# Fitting a minibinder to an SP-RING-type domain

An exposed strand edge needs backbone hydrogen bonds, while hydrophobic side chains on nearby helices need shelter from water. This site on a metazoan SP-RING-type domain-containing protein posed both problems to an 89-residue minibinder.

Target sequence: KRWFQSNNDDSIQQTGILVSLKCPITFKRIQLPARGADCKHIQCFDLQSYLQLNCDRGTWRCPVCNNSAQLEGLEVDQYIWGILSGVNNNKMEVEEITIDPSANWKAHSRETDEEASLSSF

Starting binder: QKKKIIIIIIKLYKKRKGKNIFKLIVADEDDEDGRGRLTASEYSSREEAERASSRRRRRALRRGGRIIKRKKFKNPNIEMEIIIIINEN

A model of the two together, with the target as the first chain:
């Protein structure tokens, strides 16, 4: 996937990207992850929540980047959807994940990361 | 990896100051762009939209699909239903 790379920037490409599994509209678990076609971020919003927000008199702007995200042209992210399905099927309490440049992912644990760092002393 | 979305069908029926709008928004795996992009079609009646939705659902089921989500949302001005059909294994 191209969301990790920028041909004009070589400074911050080797670590994973932190992605929330919560919708930026409702702050609840994303059910069907979507983005606008012009969005340049991995973060998704929940499709049903977006439709409910915009279907009457919405401006149809992405809640993450504020780019135009018109109804025709929205894209469902099957990669994130697969992750969400797995998280839900295994009843995992994961709110954030890390995705590396090879499209591998792992659950993000802020407390575990902090404890691991301390115990390395 | 063992699951893949075949089709997402969104029925969006909207009432707007004396006018009824019947839209079907679809992302179909068979679309040529392959990006899973939603495209919209508007119909002159609820019955026509329902027939188009049923036709797409039946086609996906014949391709081995299985419905995993069928969720409705309704308020006085808006009726929406989301249907997701996937292929497992």
């Amino acid at each position: 996937k191209r969301w990790f790379q920028s041909n004009n920037d070589d400074s911050i490409q080797q670590t994973g990207i932190l992605v929330s599994l919560k919708c930026p509209i409702t702050f609840k678990r994303i059910q069907l992850p979507a983005r606008g076609a012009d969005c340049k971020h991995i973060q998704c919003f929940d499709l049903q929540s977006y439709l409910q927000l915009n279907c009457d008199r919405g401006t149809w702007r992405c809640p993450v980047c504020n780019n135009s995200a018109q109804l025709e042209g929205l894209e469902v992210d099957q990669y994130i959807w697969g992750i969400l399905s797995g998280v839900n099927n295994n009843k995992m309490e994961v709110e954030e994940i890390t995705i590396d440049p090879s499209a591998n992912w792992k659950a993000h644990s802020r407390e575990t990361d902090e404890e691991a760092s301390l115990s390395s002393f | 990896q063992k699951k893949k979305i075949i089709i997402i069908i969104i029925k969006l029926y909207k009432k707007r100051k004396g006018k009824n709008i019947f839209k079907l928004i679809v992302a179909d795996e068979d679309d040529e762009d392959g990006r899973g992009r939603l495209t919209a079609s508007e119909y002159s009646s609820r019955e026509e939209a329902e027939r188009a939705s049923s036709r797409r659902r039946r086609r996906a089921l014949r391709r081995g699909g299985r419905i995993i989500k069928r969720k409705k949302f309704k308020n006085p001005n808006i009726e929406m239903e989301i249907i997701i059909i996937i292929n497992e294994n």

None of these binders was made or tested, so all structures and binding effects are predictions.

At the start, binder G36 and L38 paired with the backbone of the target strand running from G73 to V76. Other binder strands covered the target helices around L51 and W81. Each trial made substitutions in the template, the best binder up to that point.

## Trial 1: I82->H

Binder I82, on strand 5, lay against target Q48. Predicted affinity decreased with histidine. The variant could not be placed reliably, but a polar ring may have suited this hydrophobic face poorly.

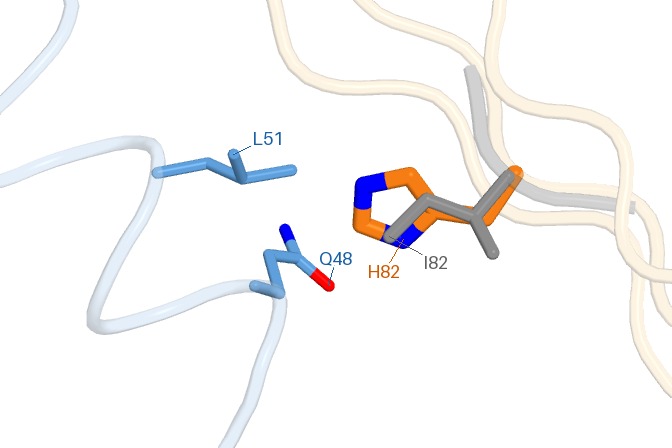
I82->H overlaid on the earlier pose near target Q48 and L51, with the old side chain gray, the new one orange and target residues blue. Dashes in these pictures mark polar contacts in a single prediction; only those that persist from model to model count as bonds in the text.

## Trial 2: I25->L + I82->V

Binder I25, on strand 2, touched target L71, and I82 touched target Q48. The pair came out behind in the prediction. No dependable pose emerged, and neither conservative substitution could be blamed alone.

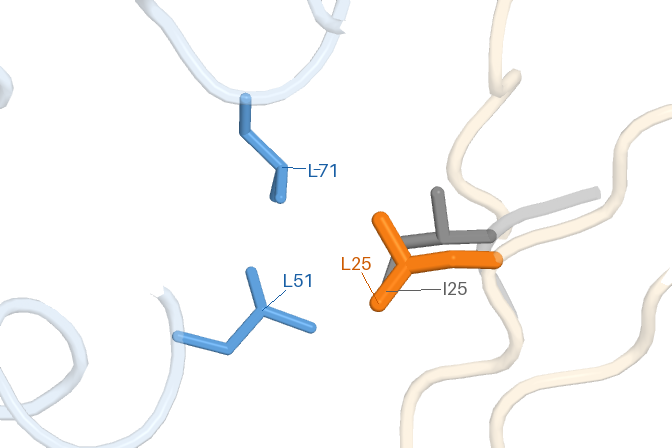
I25->L near target L51 and L71.

## Trial 3: L38->Y + I86->L

On strand 3, binder L38 contacted target L47 and L74 and hydrogen-bonded to the strand edge. Binder I86, on strand 5, met target W81. The predicted loss was large, and the pose was uncertain. Tyrosine may have crowded the paired strands, although the change at position 86 could also have mattered.

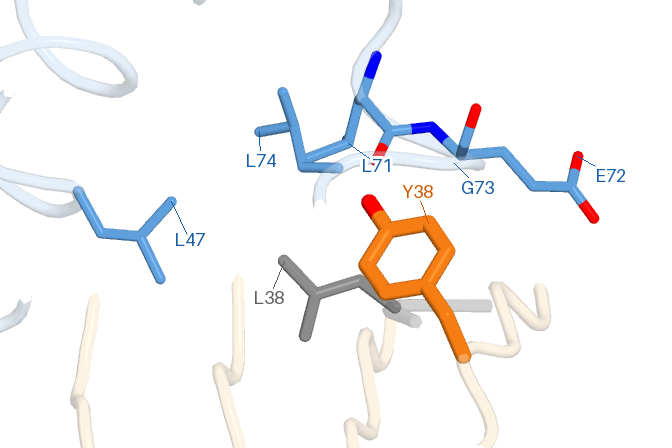
L38->Y overlaid on the earlier pose near target L47, L71, E72, G73 and L74.

## Trial 4: A40->L + I78->M

Binder A40, on strand 3, grazed target E72, while I78, on strand 5, rested on target C55. This variant was predicted to bind much more weakly. With paired substitutions and no reliable pose, the cause stayed open.

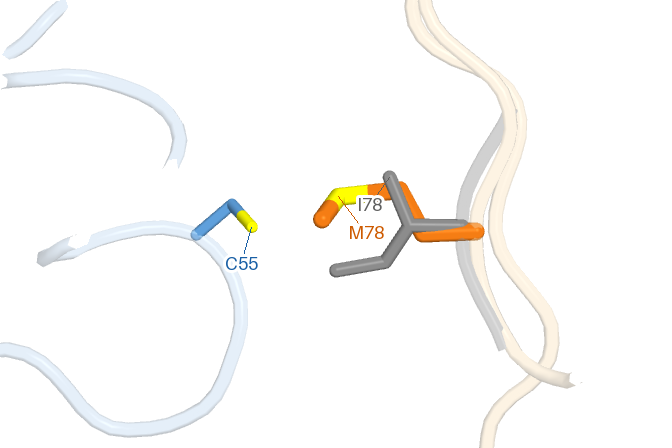
I78->M overlaid on the earlier pose near target C55.

## Trial 5: K3->N + R37->Y

Binder K3, on strand 1, leaned on target W81. Binder R37, on strand 3, touched target G73 and formed a salt bridge with E75. Predicted affinity decreased sharply. The new contacts were uncertain, but tyrosine cannot form that salt bridge and asparagine lacks lysine's reach, so either could have contributed.

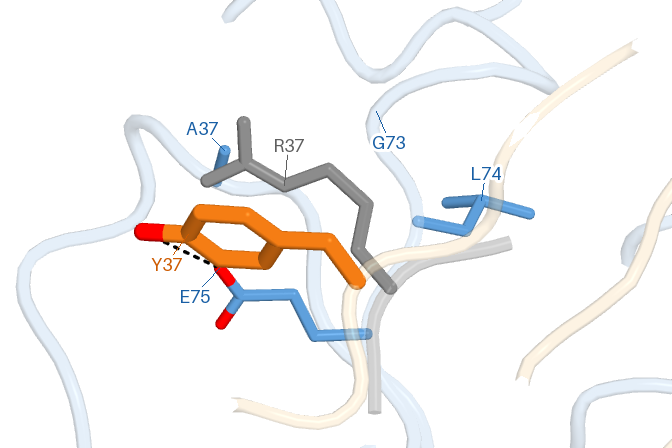
Binder R37->Y near target A37, G73, L74 and E75.

## Trial 6: A40->K

Binder A40, at the fringe of target E72, now changed alone. Lysine was predicted to impair binding, despite offering a complementary charge. There was no trustworthy pose to inspect, but the position may have had little room for a long side chain.

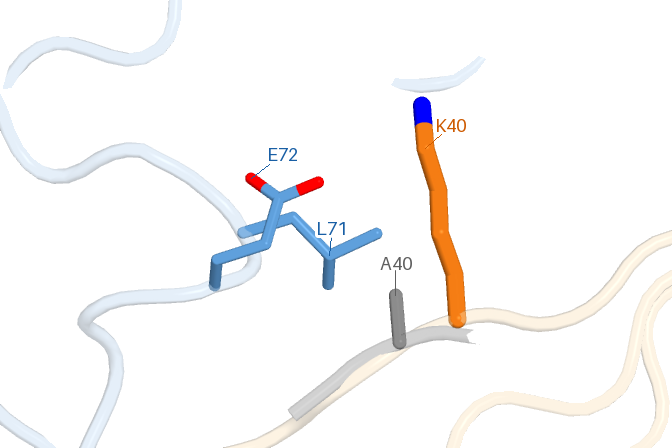
A40->K near target L71 and E72.

## Trial 7: G36->L

Binder G36, in the loop before strand 3, made a backbone hydrogen bond with target V76. Leucine brought a large predicted gain, and this variant became the template.

L36 kept the hydrogen bond and added side-chain contacts with target V76, Q78 and W81. It probably covered surface that glycine left bare, linking the strand pairing to the helix. Strand 1 also adjusted: binder I6 and I8 reached target W81 and L12 reached target C55, while K3 left target W81 and I5 left target Q78.

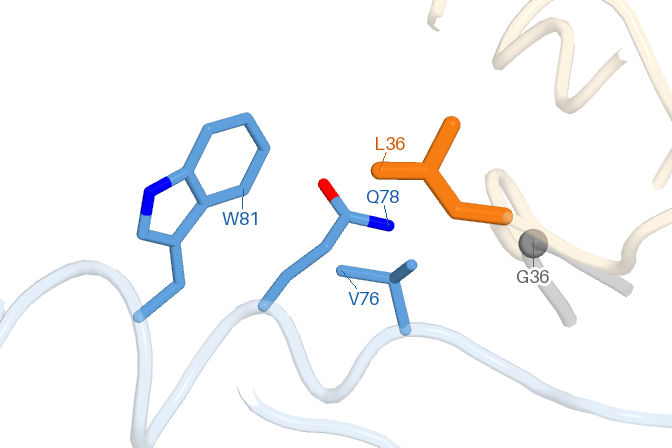
G36->L near target V76, Q78 and W81.

## Trial 8: I78->M

Binder I78 sat against target C55. With methionine, predicted affinity was essentially unchanged, and the template stayed. M78 reached target Q52 as well as C55, but other contacts disappeared, including binder L12 with target C55, perhaps offsetting the addition. This tolerance cast suspicion on A40->L in trial 4, though the template had since changed.

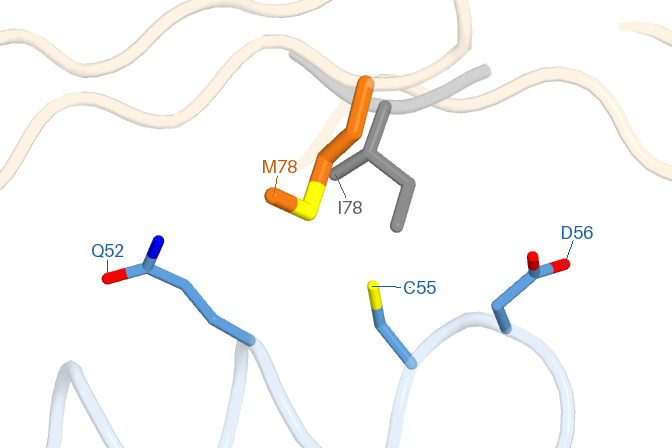
I78->M near target Q52, C55 and D56.

## Trial 9: K17->G

Binder K17 occupied a loop with no lasting target contact. The variant came out level in the prediction and was not kept. Glycine also stayed clear of the target. Strand 1 returned to its starting contacts, suggesting that its rearrangement had mattered little in trial 7.

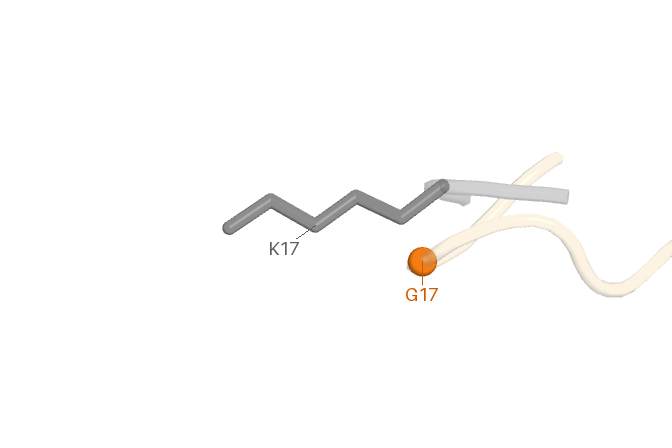
K17->G, with the old binder overlaid on the new pose and no target residue close enough to draw.

## Trial 10: M80->L

Binder M80, on strand 5, contacted target L51 and Q52. Leucine made little difference to predicted binding and was set aside. It retained only target L51, which either hydrophobic side chain apparently covered adequately. Elsewhere, target R2 gained a salt bridge with binder D33 but approached the like-charged binder R35, and binder L36 lost target W81.

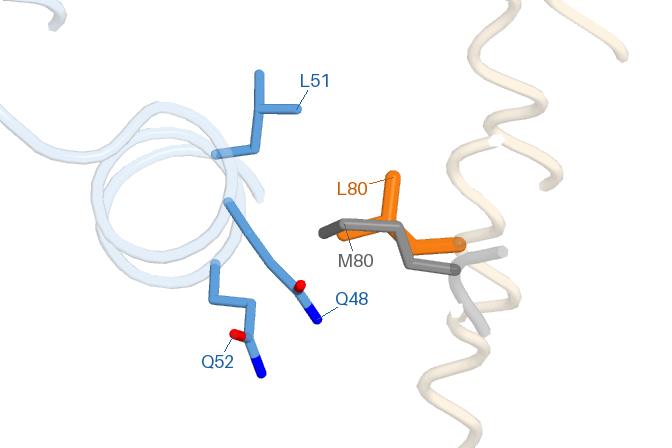
M80->L near target Q48, L51 and Q52.

## Trial 11: I78->M + I82->L

Binder I78 and I82 met the same target helix, at C55 and Q48 respectively. The variant was predicted to bind more tightly, and both substitutions entered the template.

M78 stayed on target C55, while L82 touched both Q48 and L51. The pose shifted, so that binder K69 hydrogen-bonded to target Q48, and binder K3 and I5 replaced I6 and I8 against target W81. Because I78->M alone had been neutral, L82 was the likelier cause, alone or in concert with M78. Leucine branches farther from the backbone than isoleucine, a shape that may have fitted the helix better.

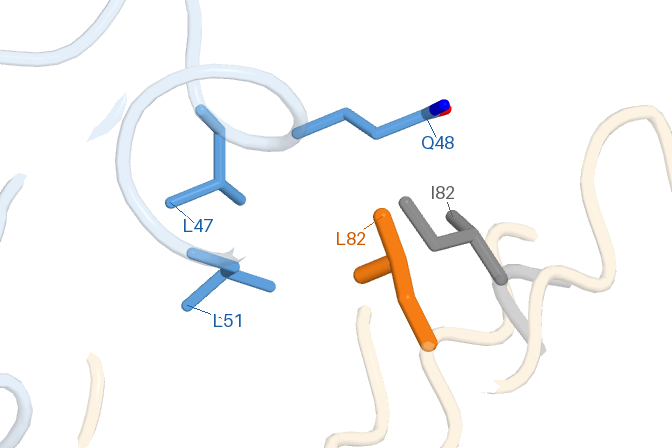
I82->L near target L47, Q48 and L51.

## Trial 12: I21->E + A40->P

Binder I21, on strand 2, had no persistent target partner, and A40 now rested on target E72. Predicted affinity held about steady, leaving the template in place. E21 found no partner either, and P40 kept the contact with target E72. Proline's compactness may explain why it was tolerated.

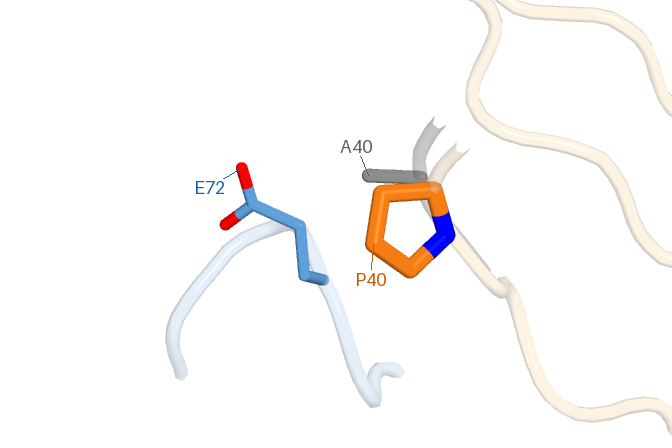
A40->P near target E72.

## Trial 13: K3->Q + L82->M

Binder K3 touched target W81 and hydrogen-bonded to N89, while L82 covered target Q48 and L51. The result was a predicted loss. Q3 made no stable contact, M82 met target L32 instead, and the shifted pose lacked the hydrogen bond from binder K69 to target Q48. Either substitution could have undone the arrangement reached in trial 11.

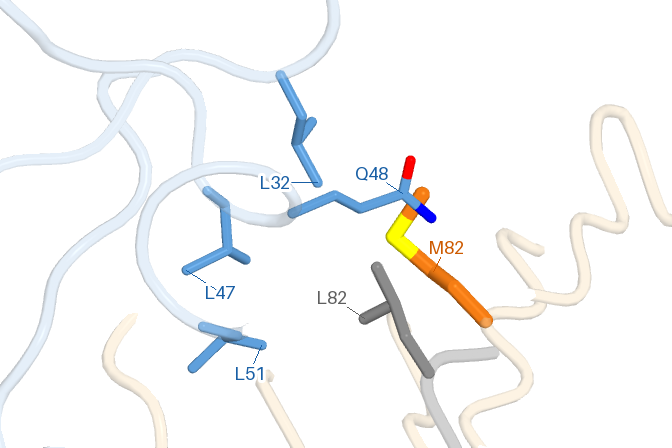
L82->M near target L32, L47, Q48 and L51.

## Trial 14: T39->K

Binder T39, on strand 3, only brushed target E72. The prediction showed no clear change, and the template was retained. Lysine was just as marginal against E72, a reminder that nearby opposite charges need not form a salt bridge.

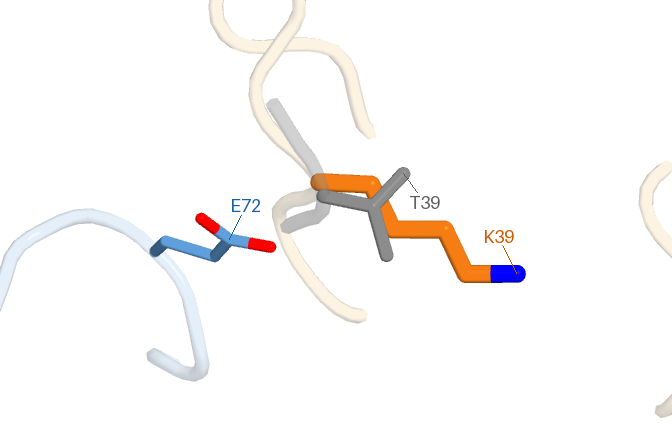
T39->K near target E72.

## Trial 15: I25->Y + T39->K

Binder I25 contacted target L71, and T39 skimmed target E72. Together the substitutions were predicted to improve binding, and both were carried forward.

Y25 spanned target L71 and E72, whereas K39 had no consistent contact. Binder L38 also reached target L71, and I5 regained its backbone hydrogen bond to target Q78. Since T39->K alone had been neutral, tyrosine probably supplied the gain, its broad ring covering more of the target loop than an aliphatic side chain could.

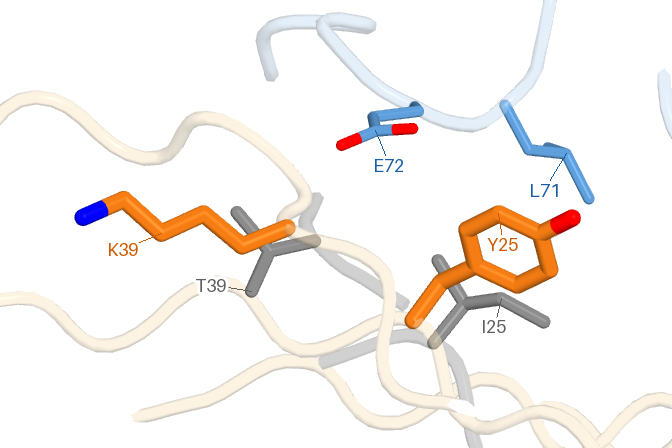
I25->Y + T39->K near target L71 and E72.

## Trial 16: I5->M + R37->T

Binder I5, on strand 1, touched target W81 and made a backbone hydrogen bond to Q78. Binder R37 met target G73 and paired with the charge of E75. The variant came out about even in the prediction and was not adopted.

M5 lost its contacts, and T37 kept only target G73. New contacts may have compensated: binder I6, I10 and G34 reached target W81, L47 and Q78, respectively. The R37 salt bridge therefore seemed dispensable in this template.

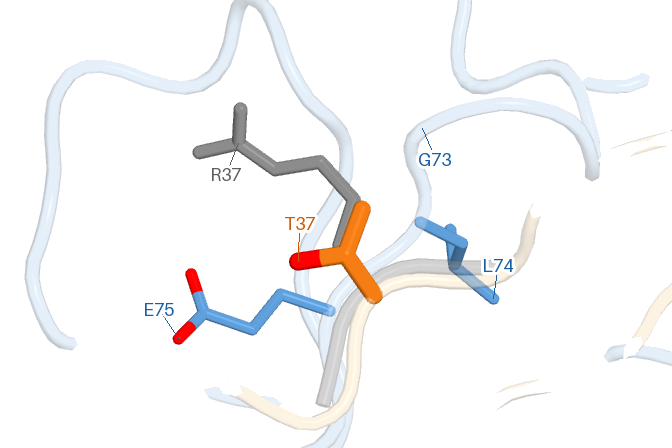
R37->T near target G73, L74 and E75.

## What this target wants from a binder

The best design came from trial 15 and carried I25->Y + G36->L + T39->K + I78->M + I82->L. It came out far ahead of the start in the prediction, with a confidently modelled interface.

Final binder: QKKKIIIIIIKLYKKRKGKNIFKLYVADEDDEDGRLRLKASEYSSREEAERASSRRRRRALRRGGRIIKRKKFKNPNMEMELIIIINEN

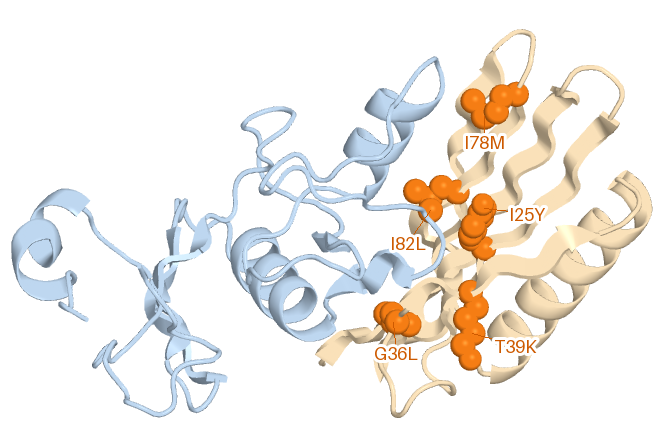
The final complex, with the target pale blue, the binder pale orange and side chains that differ from the start as orange spheres.

At the target's strand edge, the predictions favored backbone pairing through binder positions 36 and 38, surrounded by hydrophobic contacts. The clearest preference was for leucine over glycine at 36, against target V76 and Q78. Leucine remained at 38, and tyrosine at 25 appeared to extend coverage over target L71 and E72.

Along the target helix from Q48 to C55, the predictions favored hydrophobic side chains. Binder position 82 seemed sensitive to shape and did best with leucine, while 78 accepted isoleucine or methionine and 80 accepted methionine or leucine. Binder F73 also covered this helix, and K69 supplied a hydrogen bond. Binder K3, I5 and I86 sheltered target W81.

The predictions argued against histidine at binder position 82 and lysine, or perhaps any long side chain, at 40. Valine or methionine at 82, tyrosine at 37 or 38, and amide side chains at 3 deserve caution, although each was tried only alongside another substitution. Adding positive charge near target E72 brought no predicted benefit on its own.